User: The target is an MmcQ/YjbR family DNA-binding protein.

Target sequence: MDKQQLLDYCLMKPGSEQDYQSDWQADRVRVAEKMFALIGEAYGRPVISLKCGIELAEQLRDRHAEIIPGYYLNKAHWNSVYLDGALPDSQFYQLIDISYQLVVAGLSKKKRQELGI

Starting nanobody sequence: QVQLVESGGGLVQAGGSLRLSCAASGRTDSINAMGWFRQAPGKEREFVAAIYWSSGTTYYADSVKGRFTISRDNAKNTVYLQMNSLKPEDTAVYYCAAETDDVADLSRAKFYDYWGQGTQVTVSS

Predicted complex (target, then binder):
């Protein structure tokens, strides 16, 4: 999976903004200042870290060796996915969608209306 | 953008008490957790206490456990640090910090994006 393709897909999400977090050496994508994607490294390998429901996060880790508990992030709520593994591109996009929707669902109704989402 | 302003610092005798406040403004609905750090002259910034905004779950450095209490008032967007049984070694600039990204370790300064300017606490013997 290509890092720039993942970043481009994230940035197509409504209200998404990117910055670079130099202390973490990672590209961060947020909506309403809440992160839904972090693209960096874990254990010397490129990863994307994404928010996931606790039960689904555990199921994904059980099924896929390339999915590990969130690096730098709350390990109950976040998974890190190796870009260099065997996971299909379509699954990366699905996991990005899940993360974005979880973060947006946690925003206030007023905030969602301000962003048009 | 979250802005943080500390208050409540000052000079106090050993064994005394102080209460610090940190008022948050701006996009405060994005706050996940808030914390207190401190820095004495010539030393690195060290963790004091942190609180998750929603759950109210708290964490403390061992050096302050049992003496300091962190609390929050979500309606006022304010976090407090009640400091009791103060010692000269508690003398430092105290910084309020906030994070919005659901980080793994609230005790590490590098995971906080938003910082106040600091308030001086001086404990005389």
């Amino acid at each position: 999976m290509d890092k720039q393709q993942l970043l481009d897909y994230c940035l197509m999400k409504p209200g998404s903004e990117q910055d670079y977090q130099s202390d973490w050496q990672a590209d961060r994508v947020r909506v309403a200042e809440k992160m839904f994607a972090l693209i960096g490294e874990a254990y010397g390998r490129p990863v994307i870290s994404l928010k996931c429901g606790i039960e689904l996060a555990e199921q994904l880790r059980d099924r896929h060796a390339e999915i590990i508990p969130g690096y730098y992030l709350n390990k109950a709520h976040w998974n890190s996915v190796y870009l260099d593994g065997a996971l299909p591109d379509s699954q990366f996009y699905q996991l990005i969608d899940i993360s974005y929707q979880l973060v947006v669902a946690g925003l206030s109704k007023k905030k969602r209306q301000e962003l048009g989402i | 953008q979250v802005q943080l302003v500390e208050s409540g610092g000052g000079l106090v005798q050993a064994g005394g008490s102080l209460r610090l406040s940190c008022a948050a403004s701006g996009r405060t609905d994005s706050i996940n957790a808030m914390g207190w750090f401190r820095q004495a002259p010539g030393k690195e910034r060290e963790f004091v206490a942190a609180i998750y905004w929603s759950s109210g779950t708290t964490y403390y450095a061992d050096s302050v456990k049992g003496r300091f209490t962190i609390s929050r008032d979500n309606a006022k967007n304010t976090v407090y640090l009640q400091m009791n049984s103060l010692k000269p070694e508690d003398t430092a600039v105290y910084y309020c910090a906030a994070e919005t990204d659901d980080v793994a370790d609230l005790s590490r300064a590098k995971f906080y994006d938003y910082w106040g300017q600091g308030t001086q606490v001086t404990v005389s013997s």

All structures and binding effects here are computed rather than measured.

Would T100->L and A104->D make the nanobody bind any differently?

Advisor: Yes, it is predicted to bind far more strongly. In CDR3, D104 keeps alanine's contacts with target Y72 and L73 and adds packing and a salt bridge with target K75. L100 gives up threonine's hydrogen bonds to target R30 and E33. The new charge pair plausibly drives the gain, though the substitutions come together. This mutant becomes the working design.

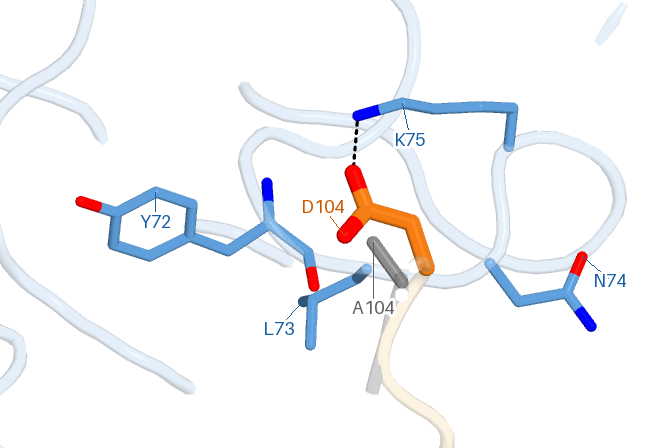
A104->D is shown with the old side chain gray, the new one orange, and target Y72, L73, N74 and K75 blue. Only one of the repeated predictions is pictured each time, with dashes for its possible hydrogen bonds; the text counts only contacts that most of the models share.

User: Does a mutant with L100->V, D102->F and V103->A bind more tightly than the working design?

Advisor: No, predicted binding is far weaker, so none is kept. Binder D102 hydrogen-bonds to target N74, H77 and W78, while binder V103 rests against target W24. Phenylalanine's side chain cannot make such bonds, but the mutant has no reliable modelled placement, leaving the cause uncertain.

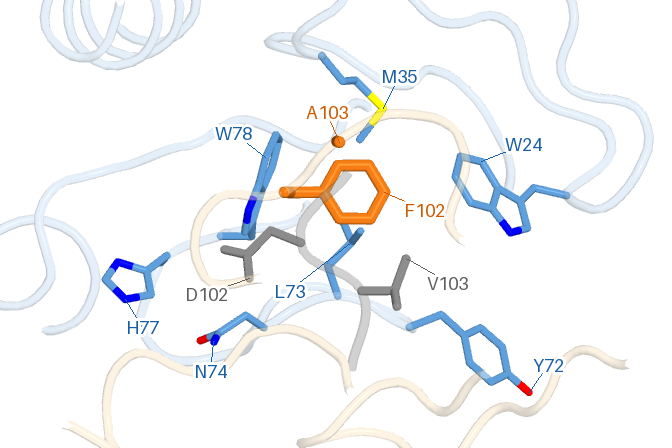
D102->F and V103->A are shown with target W24, N74, H77 and W78.

User: Could N32->D and D102->E give a tighter hold?

Advisor: Yes, the modelled hold is tighter, and both carry forward. The longer E102 reaches target K51 to form a salt bridge. It keeps hydrogen bonds to target W78 and the N74 backbone, while losing the one to H77 and another to N74. Binder position 32, in CDR1, makes no lasting contact either way, so glutamate's reach is the likelier explanation.

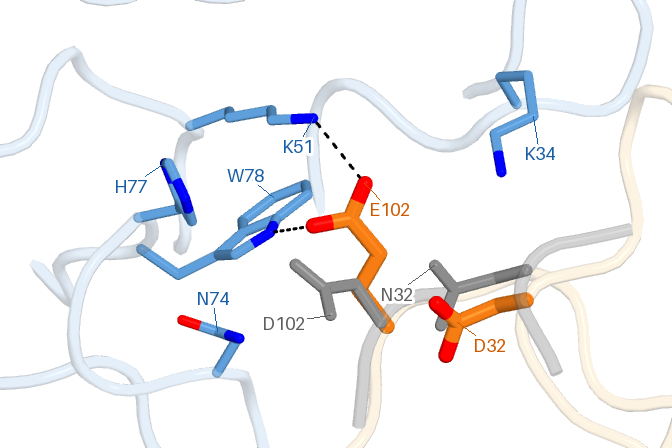
D102->E and N32->D are shown with target K34, K51, N74, H77 and W78.

User: Determine whether binding rises after S30->A and D104->A.

Advisor: It falls in the prediction, and the working design stands. Binder residue 30, in CDR1, bonds to target K34 through its backbone, which alanine preserves. A104 keeps the backbone bond to target Y72 but loses the packing there and the K75 salt bridge, suggesting that the acid matters.

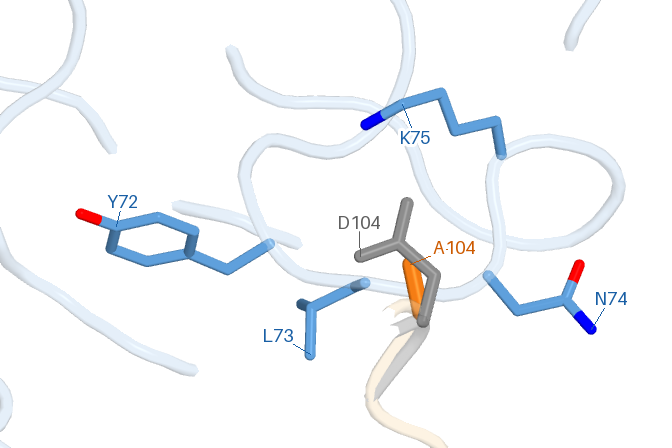
D104->A is shown with target Y72, L73, N74 and K75.

User: What happens to binding with T57->S, A109->E and K110->I?

Advisor: Predicted binding decreases, so this mutant is set aside. Binder positions 57, in CDR2, and 109, in CDR3, have no stable target contact before or after. I110 retains lysine's packing against target D23 and backbone bond to target W24, but stops packing against W24. These contacts do not clearly identify a cause.

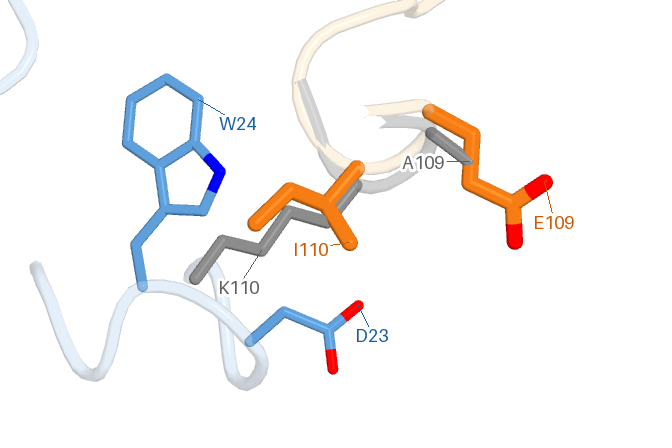
K110->I and A109->E are shown with target D23 and W24.

User: Would S30->A, T57->S and K110->I change binding?

Advisor: Yes, it is predicted to strengthen, and all three join the working design. A30 keeps the backbone bond to target K34, S57 makes no regular contact, and I110 again meets target D23 and W24, so no new contact explains the gain. This mutant differs from the previous one by having S30->A and lacking A109->E. Either difference could matter.

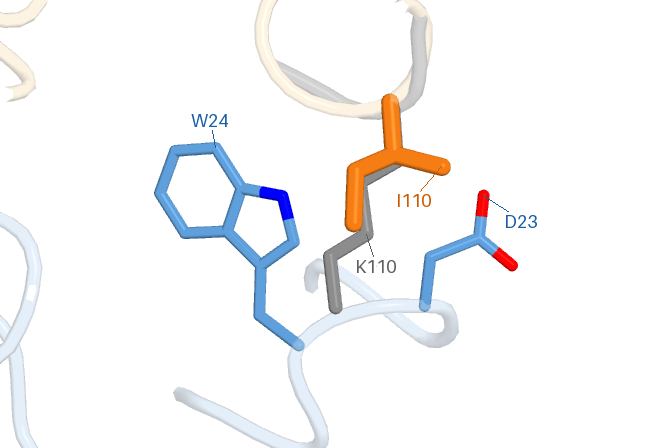
K110->I is shown with target D23 and W24.

User: Does the mutant with E102->F, D104->G and D105->S bind more tightly?

Advisor: No, computed binding is much weaker, and it is dropped. Three CDR3 acids disappear, including the partners of target K51 and K75, although D105 has no persistent contact to lose. Removing those charge pairs is a reasonable explanation, but the mutant's position on the target is too uncertain to read new contacts.

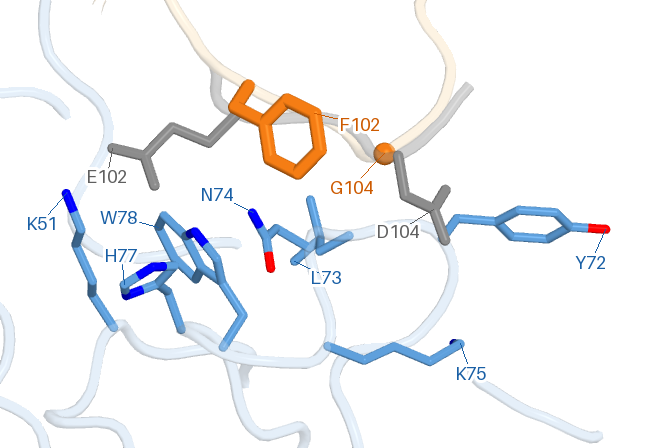
E102->F and D104->G are shown with target K51, Y72, N74, K75 and W78.

User: Could R27->G and Y114->R tighten the hold?

Advisor: No, the predicted hold stays similar, and neither is adopted. In CDR1, G27 loses arginine's contacts with target A32 and K111, but also removes a positive charge near that lysine. In CDR3, R114 replaces a hydrogen bond to target E33 with a salt bridge, while approaching the like charge of target R30. Gains and losses may cancel.

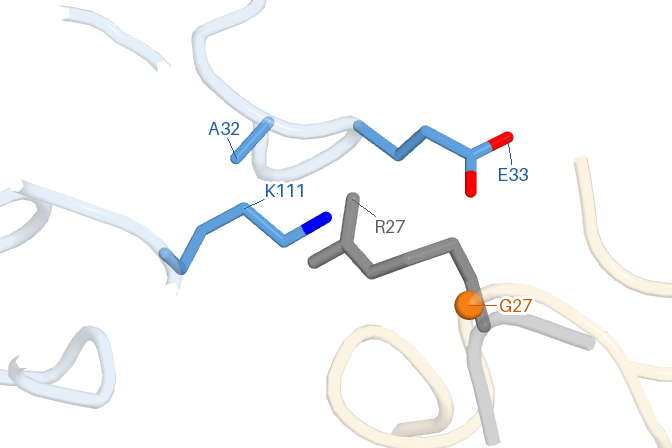
R27->G is shown with target A32, E33 and K111.

User: Does binding rise after R27->N and D104->Y?

Advisor: No, it is predicted to fall, leaving the working design unchanged. N27 trades arginine's contacts for hydrogen bonds to target E33 and K111. Y104 lies against target Y72, L73 and K75 but cannot form the salt bridge. Aromatic packing seems a poor replacement for that charge, though N27 may contribute.

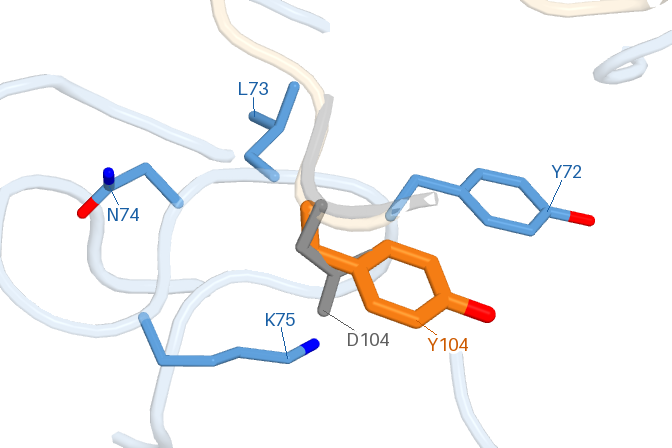
D104->Y is shown with target Y72, L73, N74 and K75.

User: Suppose D101->Y and D113->N go in. What happens to binding?

Advisor: It decreases sharply in the prediction, so both aspartates stay. Each of these CDR3 acids forms salt bridges with target R28 and R30. Y101 packs against both arginines and hydrogen-bonds to R30, while N113 only grazes R28. The adjacent positive charges probably need negative partners, although the cost cannot be divided between the substitutions.

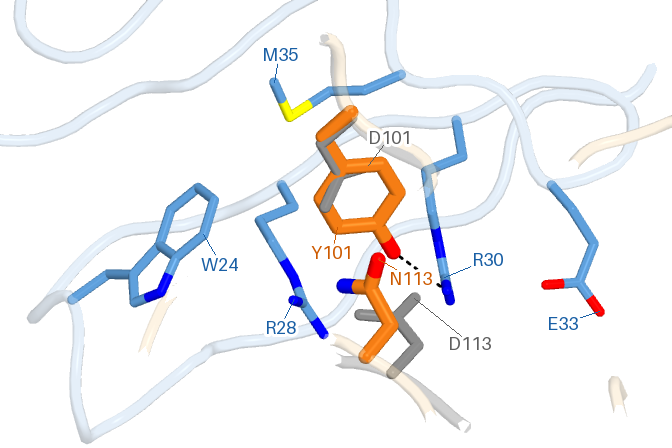
D101->Y and D113->N are shown with target W24, R28, R30 and M35.

User: Would I110->V and F111->R make any difference?

Advisor: Yes, modelled binding is far weaker, and neither carries forward. V110 keeps isoleucine's contacts, and R111 in CDR3 still lies against target W24 and Y72, though binder Y114 loses its bond to target E33. The contacts explain little. Possibly those two aromatic residues suit a phenyl ring better than a charged group that is costly to shield from water.

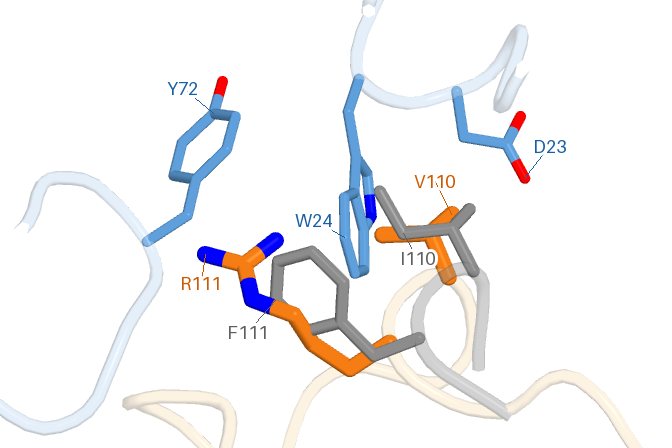
I110->V and F111->R are shown with target D23, W24 and Y72.

User: Does the mutant with L100->N, D104->Y and I110->W bind more tightly than the working design?

Advisor: No, it is expected to bind much more weakly and is discarded. N100 keeps a backbone bond to target K34 but loses leucine's packing against target E33. Y104 again forfeits the salt bridge to target K75. W110 adds packing against target W24 and Y72, yet the extra contact does not rescue the combination.

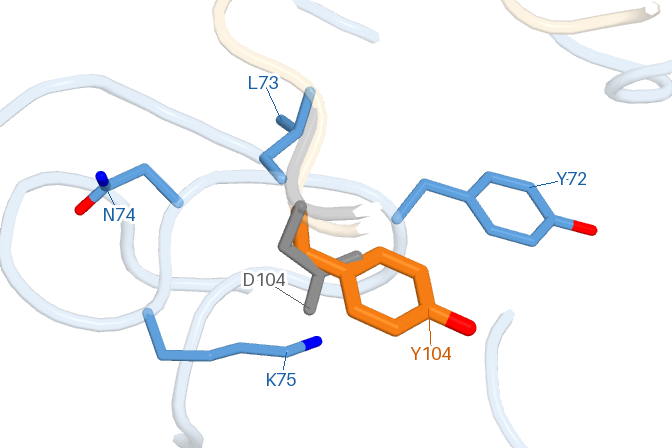
D104->Y is shown beside target Y72, L73, N74 and K75.

User: Could D113->S and Y114->H give a firmer hold?

Advisor: No, the predicted hold is far looser, so the working design stays. Neither new residue maintains contact: the salt bridges from D113 to target R28 and R30 vanish, as does the hydrogen bond from Y114 to target E33. Both mutants that neutralize D113 fare badly, which points to its charge, though neither changes it alone.

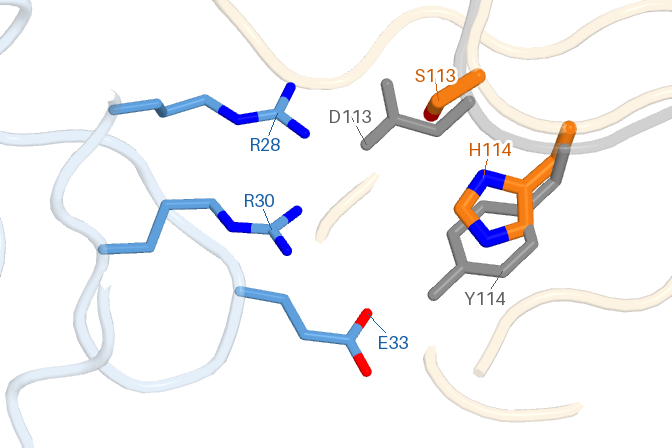
D113->S and Y114->H are shown with target R28, R30 and E33.

User: Determine whether binding rises with R27->Y and D113->E.

Advisor: Computed binding stays about flat, and the pair is not retained. E113 preserves the salt bridges to target R28 and R30, suggesting that charge matters more than length here. Y27 keeps arginine's contacts with target A32 and K111, adds packing against target E33 and removes the like-charge pairing, without evident net benefit.

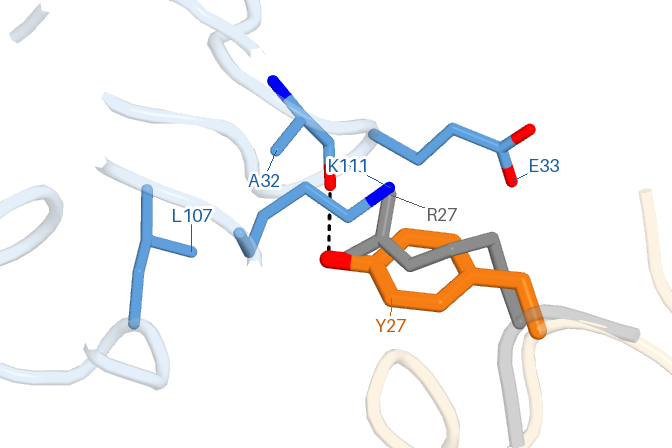
R27->Y is shown with target A32, E33, L107 and K111.

User: What happens if E102->D, D104->F and I110->K are introduced?

Advisor: Predicted binding decreases greatly, and none is kept. The shorter D102 still bonds to target N74 and W78 but loses the salt bridge to K51. F104 retains contact with target Y72 and L73 but loses the bridge to K75. K110 makes the same contacts as isoleucine, so the two missing charge pairs are the most visible explanation.

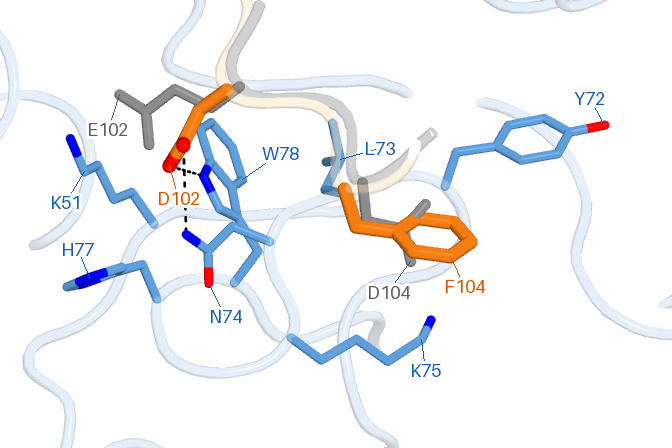
E102->D and D104->F are shown with target K51, Y72, N74, K75 and W78.

User: Which design is best overall?

Advisor: The working design carrying S30->A, N32->D, T57->S, T100->L, D102->E, A104->D and K110->I is best. It is predicted to bind far more strongly than the starting nanobody, with a confidently modelled interface.

Final sequence: QVQLVESGGGLVQAGGSLRLSCAASGRTDAIDAMGWFRQAPGKEREFVAAIYWSSGSTYYADSVKGRFTISRDNAKNTVYLQMNSLKPEDTAVYYCAAELDEVDDLSRAIFYDYWGQGTQVTVSS

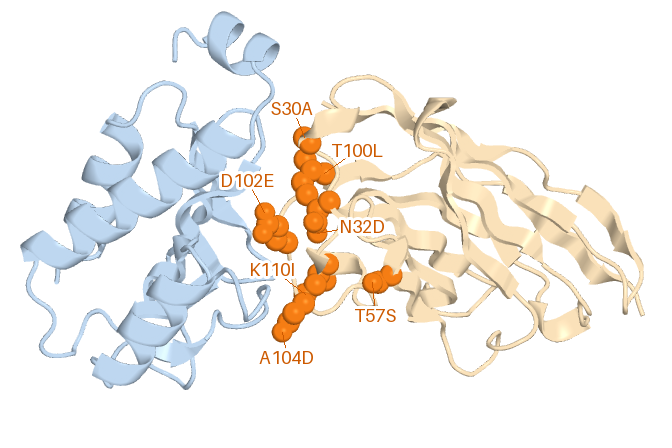
The final complex is shown with the target pale blue, the binder pale orange and the side chains that differ from the start as orange spheres.

User: What does this target want from a binder?

Advisor: The predictions favor an acidic CDR3 matched to the target's basic residues. Binder D101 and D113 pair with target R28 and R30, and glutamate also appears acceptable at 113. At binder 102, glutamate reaches target K51 where aspartate does not, and binder D104 pairs with target K75. The backbones of these two residues also bond to target N74 and Y72, respectively.

Around those charges, the favored design places F111 against target W24 and Y72, L100 and Y114 against target E33, and I110 beside target D23 and W24. Binder position 27 appears more tolerant of change.

The predictions argue against replacing the interface acids with neutral or aromatic residues, even when packing increases, and against arginine at binder 111. Because every mutant combines substitutions, these preferences for individual positions remain inferences.